# Designing a minibinder against Veg protein

The target is Veg, a small bacterial protein. Its binding site spans strands, a short helix and adjoining loops.

Target sequence: MAKSILEIKQELEGRVGQRVLVTAQAGRKRVAKHHGVLSKTYPAIFVVHVNEGQGQISRISYSYTDLLTQNISIDFEDEEAQA

The starting binder is a helical protein of 94 residues: SAAQRAEEREVKRMYKINLYRFLRNARRLLREKRAAVGETDFVRSSAEALRGISGAVAGFARSIRDPDAPYDASVRRATAIAEKQLRLILRLQQ

Computed backbone of the complex, before any changes:
């Protein structure tokens, strides 16, 4: 396993407020991609505010284990923001 | 405070949603393993583990219907179930 739950949690805690792309498995040969903002972390889950389109914003929660099992992946769109 | 308790109830609800989503993933992986290797002893034991976990998720869901269910106990219970789910999913992915 390349990362632990603690490492994943620590990384996310440091990036609260950043824009994210969450890629989730949606079925055979399908992925769902969600653009949002990492809004908050909790002991075992984190929350992303996702723009659903049509002016709708929704809260989607994921567990840190979803990242460990690669059921989802998360990319920070503000990746490597300049100092 | 009332705002803190409202947030705690929402977090408990979010744990429930995530435990059921993990169940769906585990069921999918079991179906895929069964299709690949047939009804081996590994598949049968994994199915039994999945049924046990499914019962635990349902029990958790019932326990938090009480909006005053203790937050820390609920988080510990959800975390223990998630750990079992993680172990099963990792077995099914090998």
């Amino acid at each position: 396993m390349a990362k632990s739950i603690l490492e994943i949690k620590q990384e996310l805690e440091g990036r609260v407020g950043q824009r994210v792309l969450v890629t989730a498995q949606a079925g055979r040969k399908r992925v769902a991609k969600h653009h949002g903002v990492l809004s908050k972390t909790y002991p075992a889950i984190f929350v992303v505010h996702v723009n659903e389109g049509q002016g709708q914003i929704s809260r989607i929660s994921y567990s840190y284990t979803d990242l460990l099992t690669q059921n989802i992946s998360i990319d920070f769109e503000d990746e490597e923001a300049q100092a | 405070s009332a705002a803190q308790r409202a947030e705690e109830r929402e977090v408990k609800r979010m744990y429930k949603i995530n435990l059921y989503r993990f169940l769906r993933n585990a069921r999918r992986l079991l179906r895929e393993k069964r299709a690949a290797v047939g009804e081996t002893d590994f598949v049968r034991s994994s199915a039994e583990a999945l049924r046990g976990i499914s019962g635990a998720v349902a029990g958790f869901a019932r326990s938090i219907r009480d909006p005053d269910a203790p937050y820390d106990a609920s988080v510990r219970r959800a975390t223990a179930i998630a750990e079992k789910q993680l172990r099963l999913i990792l077995r099914l992915q090998q």

On the target, the strands supply Y42, I45, V47, S61, Y62 and S63, the helix T65, D66 and T69, and the loops A44 and N71. All structures and binding effects here are computed, not measured. Every replacement is made in the binder, on the running best, which is initially the starting design.

## N18Y

Problem: Binder N18, in helix 1, hydrogen-bonds to target S61. Explain what N18Y does to predicted binding.

Solution: It impairs predicted binding and is dropped. No reliable pose emerges; the bulky ring probably cannot reproduce the small amide's hydrogen bond.

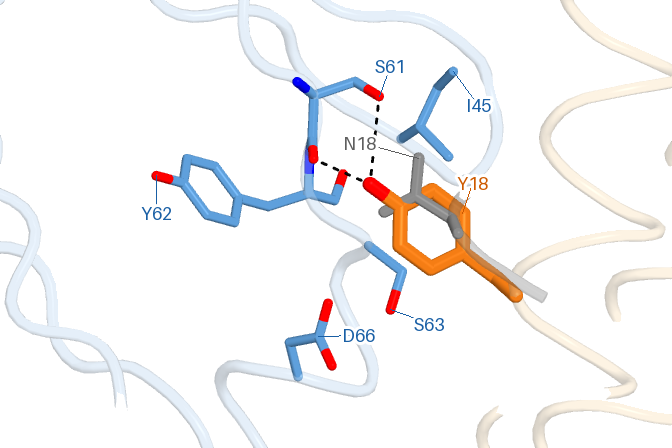
N18Y near target S61, Y62 and S63, with the old side chain gray, the new one orange and target residues blue. The close-ups each come from a single predicted structure, whose polar contacts are dashed; the description keeps to bonds found in a majority of the models.

## Y15I/R21Q

Problem: In binder helix 1, Y15 packs against target A44 and I45 and hydrogen-bonds to the A44 backbone, while R21 forms a salt bridge with target D66. Would adopting Y15I/R21Q improve our hit?

Solution: No, a large predicted setback, with no dependable pose. Losing the phenol ring, the positive charge or both could be responsible.

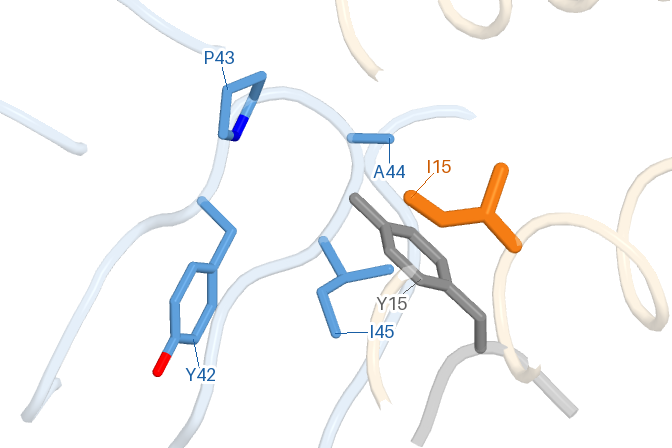
Y15I near target Y42, P43, A44 and I45.

## N18I

Problem: Binder N18 retains its hydrogen bond to target S61. True or false: N18I would outperform the running best.

Solution: False, it is predicted to underperform, and its placement is uncertain. Isoleucine's side chain cannot hydrogen-bond, which may explain the loss.

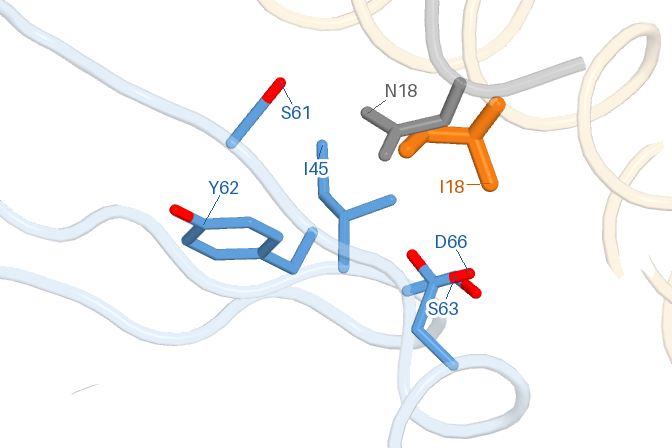
N18I near target I45, S61 and S63.

## F22Y

Problem: Binder F22, in helix 1, rests against target T65 and D66. Explain what F22Y does to modelled binding.

Solution: It impairs modelled binding, leaving the pose unresolved. The added hydroxyl may be hard to accommodate against the target's helix.

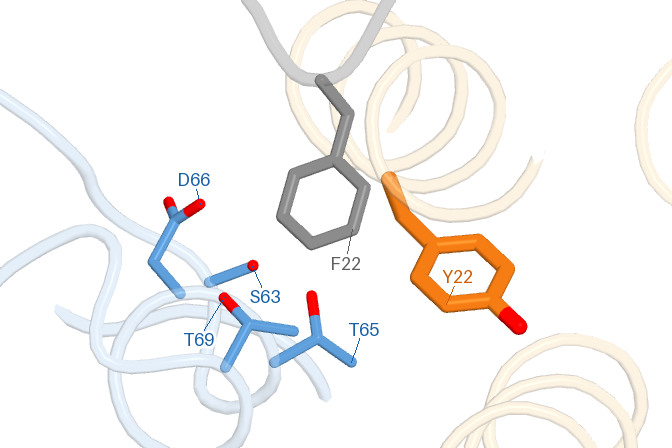
F22Y near target S63, T65 and D66.

## N18D

Problem: N18D puts a carboxylate in place of the amide that bonds to target S61. Would this variant improve our hit?

Solution: No, a predicted setback, without a trustworthy pose. Aspartate keeps the size but cannot donate a hydrogen bond, and its charge may repel target D66. Together, the replacements here suggest a need for a small, neutral, polar side chain.

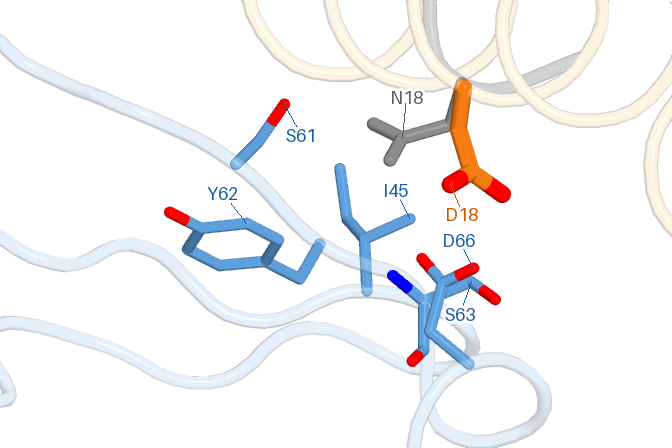
N18D, laid onto the earlier design's pose, near target S61, S63 and D66.

## F22I

Problem: F22I trades the ring lying on target T65 and D66 for a branched aliphatic group. True or false: it would outperform the running best.

Solution: True, it is predicted to outperform it and becomes the running best. I22 packs against target S63, and binder E83 gains contact with target I5. A compact nonpolar group probably fits this spot better.

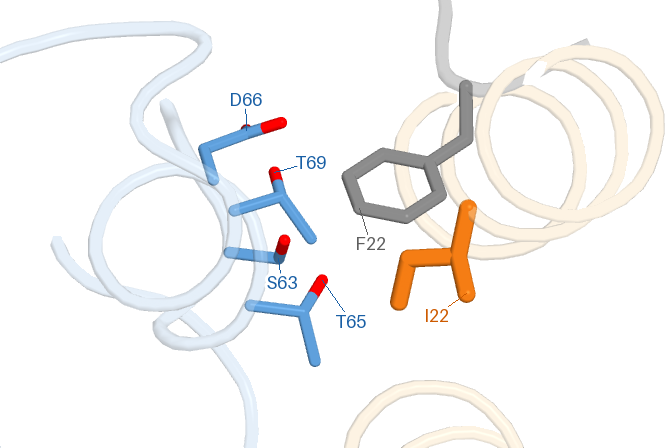
F22I near target S63, T65 and D66.

## K12L/T79V

Problem: Binder K12, in helix 1, has no lasting target contact, and T79, in helix 3, grazes target A44. Explain what K12L/T79V does to predicted binding.

Solution: It enhances predicted binding, and both replacements are carried forward. L12 makes no steady contact either, while V79 packs against target P43. Binder I22, V75 and L86 gain contacts with target T65, P43 and L68, respectively. Closer nonpolar packing may help, but this variant cannot apportion the credit.

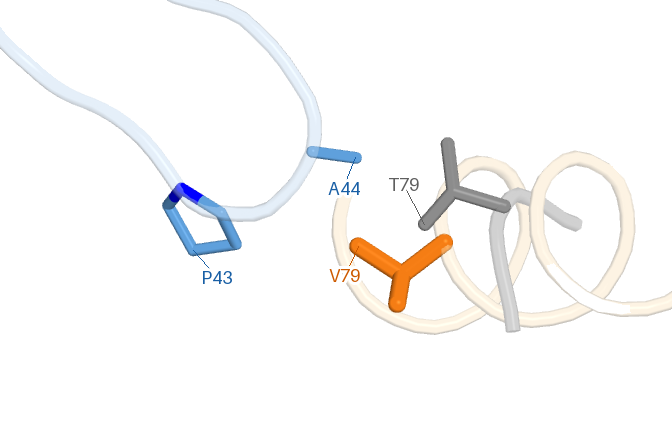
T79V near target P43 and A44.

## I22R

Problem: Binder I22 now sits against target S63 and T65. Would switching to I22R improve our hit?

Solution: No, a large predicted setback. R22 hydrogen-bonds to both residues, but those bonds probably fail to repay the cost of confining a long, charged side chain.

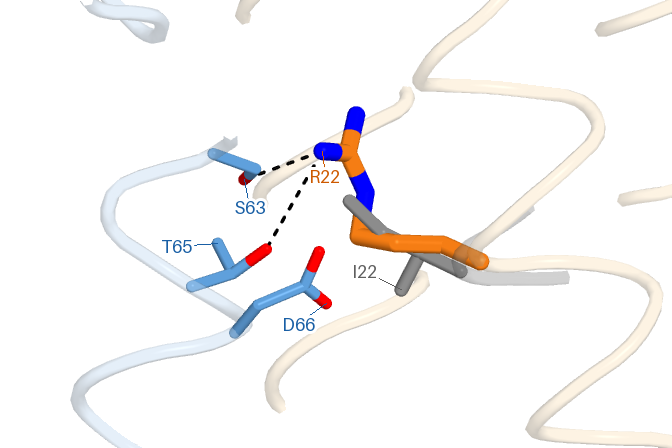
I22R near target S63, T65 and D66.

## E7D

Problem: Binder E7, in helix 1, hydrogen-bonds to target Y42 and forms a salt bridge with target R59. True or false: E7D would outperform the running best.

Solution: False, the prediction is roughly a tie, so E7 stays. The shorter D7 holds neither contact, suggesting that they contribute little.

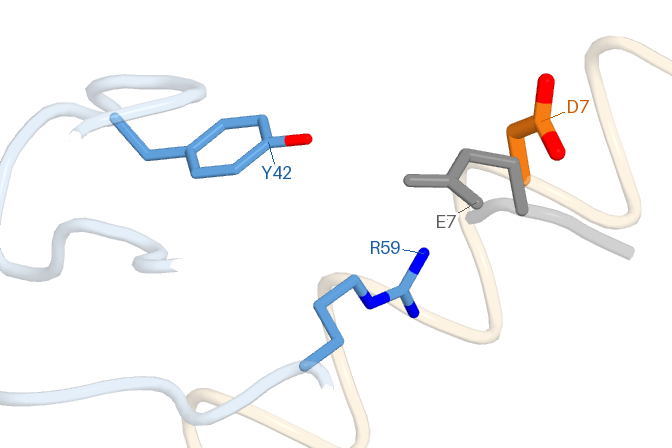
E7D near target Y42 and R59.

## E7R/Q93E

Problem: Binder E7 engages target Y42 and R59, while Q93, in helix 3, hydrogen-bonds to the backbone of target T69. Explain what E7R/Q93E does to computed binding.

Solution: It severely impairs computed binding. R7 has no stable contact, E93 only brushes T69, and binder M14 loses its packing against target I45. Since E7D was tolerated, losing E7's contacts seems insufficient as an explanation. Repulsion from R59 or loss of the backbone bond could contribute.

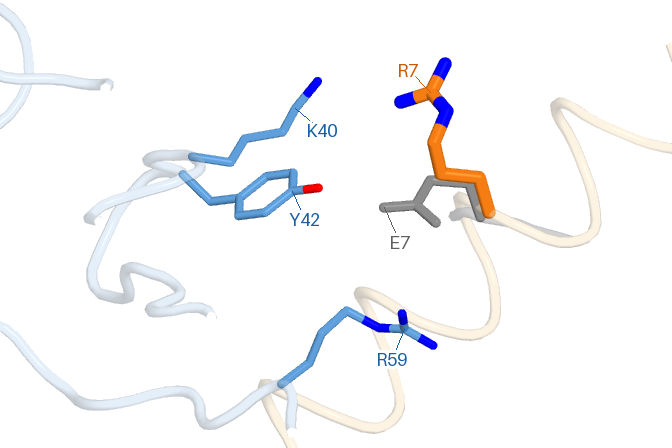
E7R near target K40, Y42 and R59.

## V79T

Problem: Binder V79 packs against target P43. Would reverting it with V79T improve our hit?

Solution: No, it is predicted to be a lateral change, so V79 stays. T79 packs against target A44, and binder R21 loses a hydrogen bond to target S61's backbone. The tie suggests that K12L supplied much of the earlier gain, for reasons the contacts do not reveal.

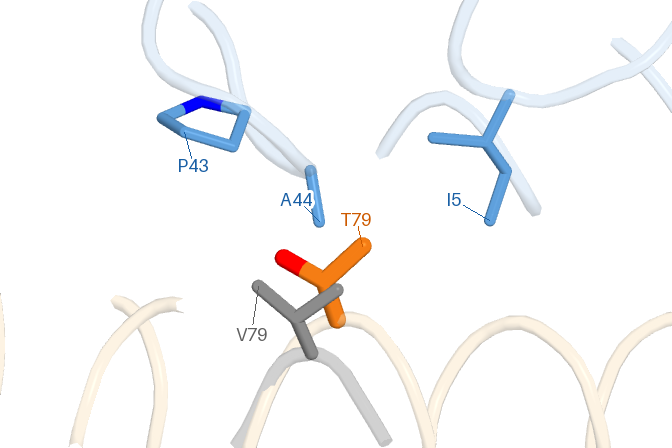
V79T near target P43 and A44.

## R77K

Problem: Binder R77, in helix 3, makes no persistent target contact. True or false: R77K would outperform the running best.

Solution: False, the two are expected to roughly tie, and R77 stays. K77 also lies outside the interface and preserves the charge, which probably explains the indifference.

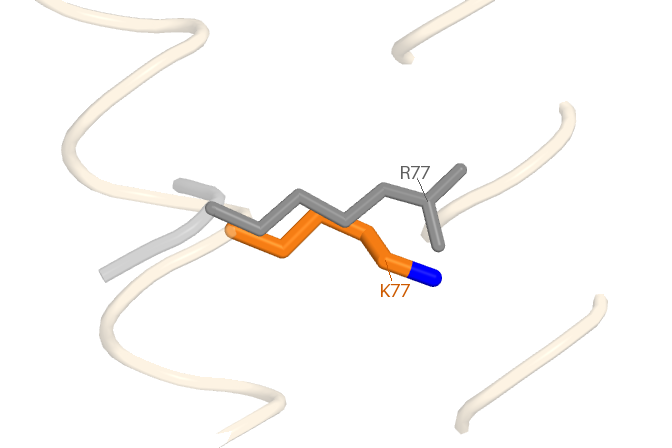
R77K, with no target residue close enough to draw.

## E83W

Problem: Binder E83, in helix 3, packs against target I5. Explain what E83W does to predicted binding.

Solution: It leaves predicted binding essentially unchanged and is not kept. W83 only skims I5, so its large ring apparently finds little useful surface.

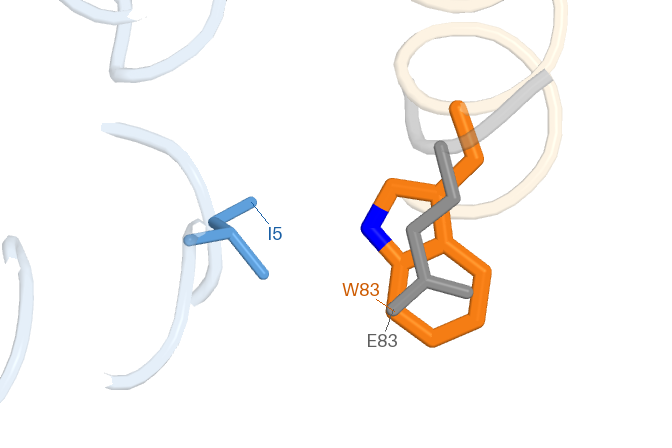
E83W near target I5.

## N25R

Problem: Binder N25, in helix 1, makes only glancing contact with target D66 and N71. Would taking N25R improve our hit?

Solution: Yes, a predicted improvement, and the new running best. R25 forms a salt bridge with target D66, hydrogen-bonds to T69 and packs against N71. Arginine's reach and charge appear to suit this acidic, polar patch.

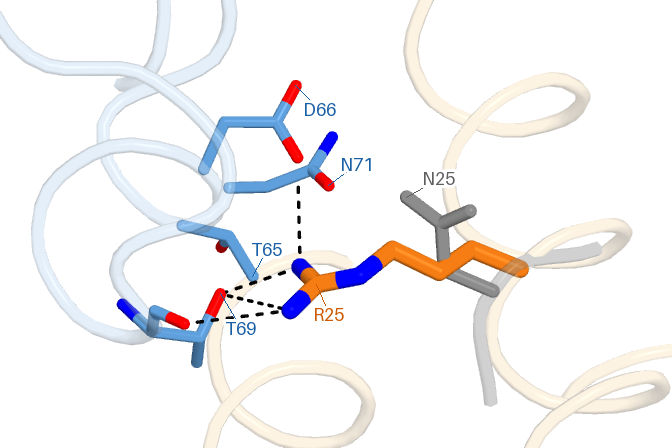
N25R near target D66, T69 and N71.

## I22Y

Problem: Binder I22 rests on target T65. True or false: I22Y would outperform the running best.

Solution: False, it is predicted to underperform badly. Y22 packs against target S63, T65 and D66 and hydrogen-bonds to D66's side chain and backbone, but binder R25 loses its salt bridge. Competition for D66 may add to the damage, though tyrosine also fared poorly before R25 existed, suggesting an underlying misfit.

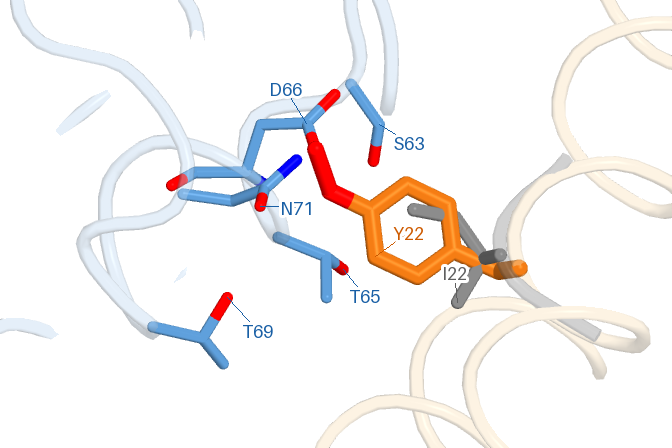
I22Y near target S63, T65 and D66.

## L90A

Problem: Binder L90, in helix 3, packs against target T69. Explain what L90A does to modelled binding.

Solution: It sharply impairs modelled binding, and no convincing pose remains. Alanine is probably too short to support this edge of the interface.

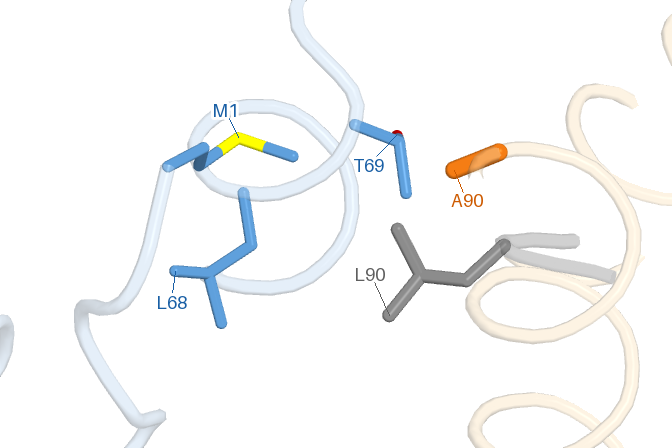
L90A, laid onto the earlier design's pose, near target L68 and T69.

## A36E

Problem: Binder A36, in helix 1, has no sustained target contact. Would choosing A36E improve our hit?

Solution: No, the prediction is a lateral change, so A36 stays. E36 remains away from the target, which probably explains the tie. Binder Y15 shifts its packing from target A44 to P43, bonding to that residue's backbone, and I22 shifts from target T65 to D66.

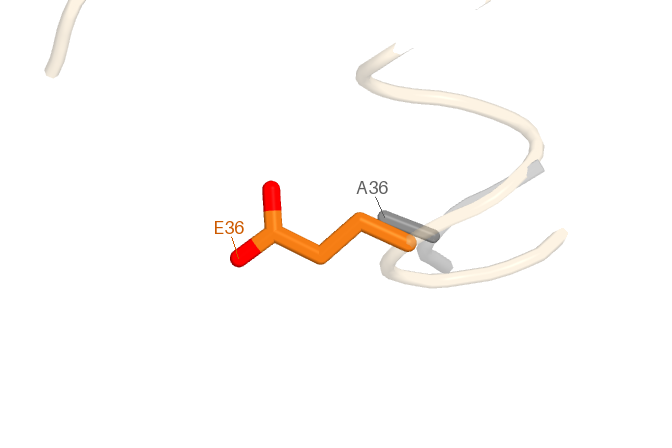
A36E, with no target residue near enough to draw.

## What Veg wants from a binder

The best design carries K12L/F22I/N25R/T79V. It is predicted to bind far better than the start, with a confidently modelled interface.

Final sequence: SAAQRAEEREVLRMYKINLYRILRRARRLLREKRAAVGETDFVRSSAEALRGISGAVAGFARSIRDPDAPYDASVRRAVAIAEKQLRLILRLQQ

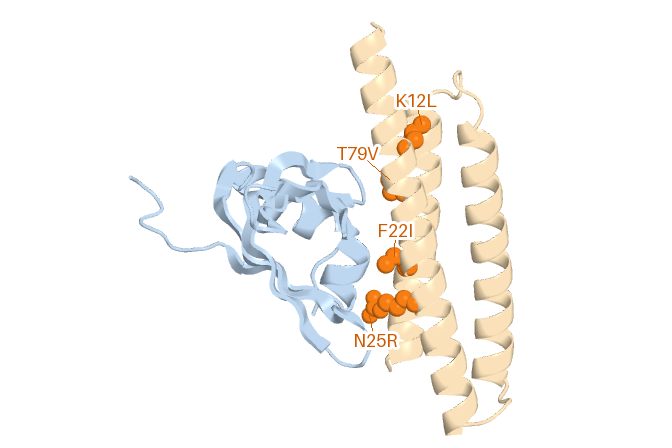
The final complex, with the target pale blue, the binder pale orange and side chains that differ from the start as orange spheres.

Binder helix 1 carries most of the modelled interface. V11 covers target Y42, M14 covers target I45, V47 and S61, and Y15 covers target A44 and I45. These contacts suggest keeping nonpolar or aromatic groups there, although none was tested alone.

The predictions favor a small neutral amide at binder 18 for target S61, a compact nonpolar side chain at 22 for target T65, and a long positive one at 25 for target D66, T69 and N71. In helix 3, they favor leucine's bulk at 90 against target T69. Leucine at 12 may help indirectly, while binder 36, 77, 79 and 83 tolerate the replacements tried.

The predictions argue against tyrosine, isoleucine or aspartate at 18, aromatic rings or arginine at 22, alanine at 90, and the pairs Y15I/R21Q and E7R/Q93E. As position 22 shows, extra hydrogen bonds need not mean better predicted binding.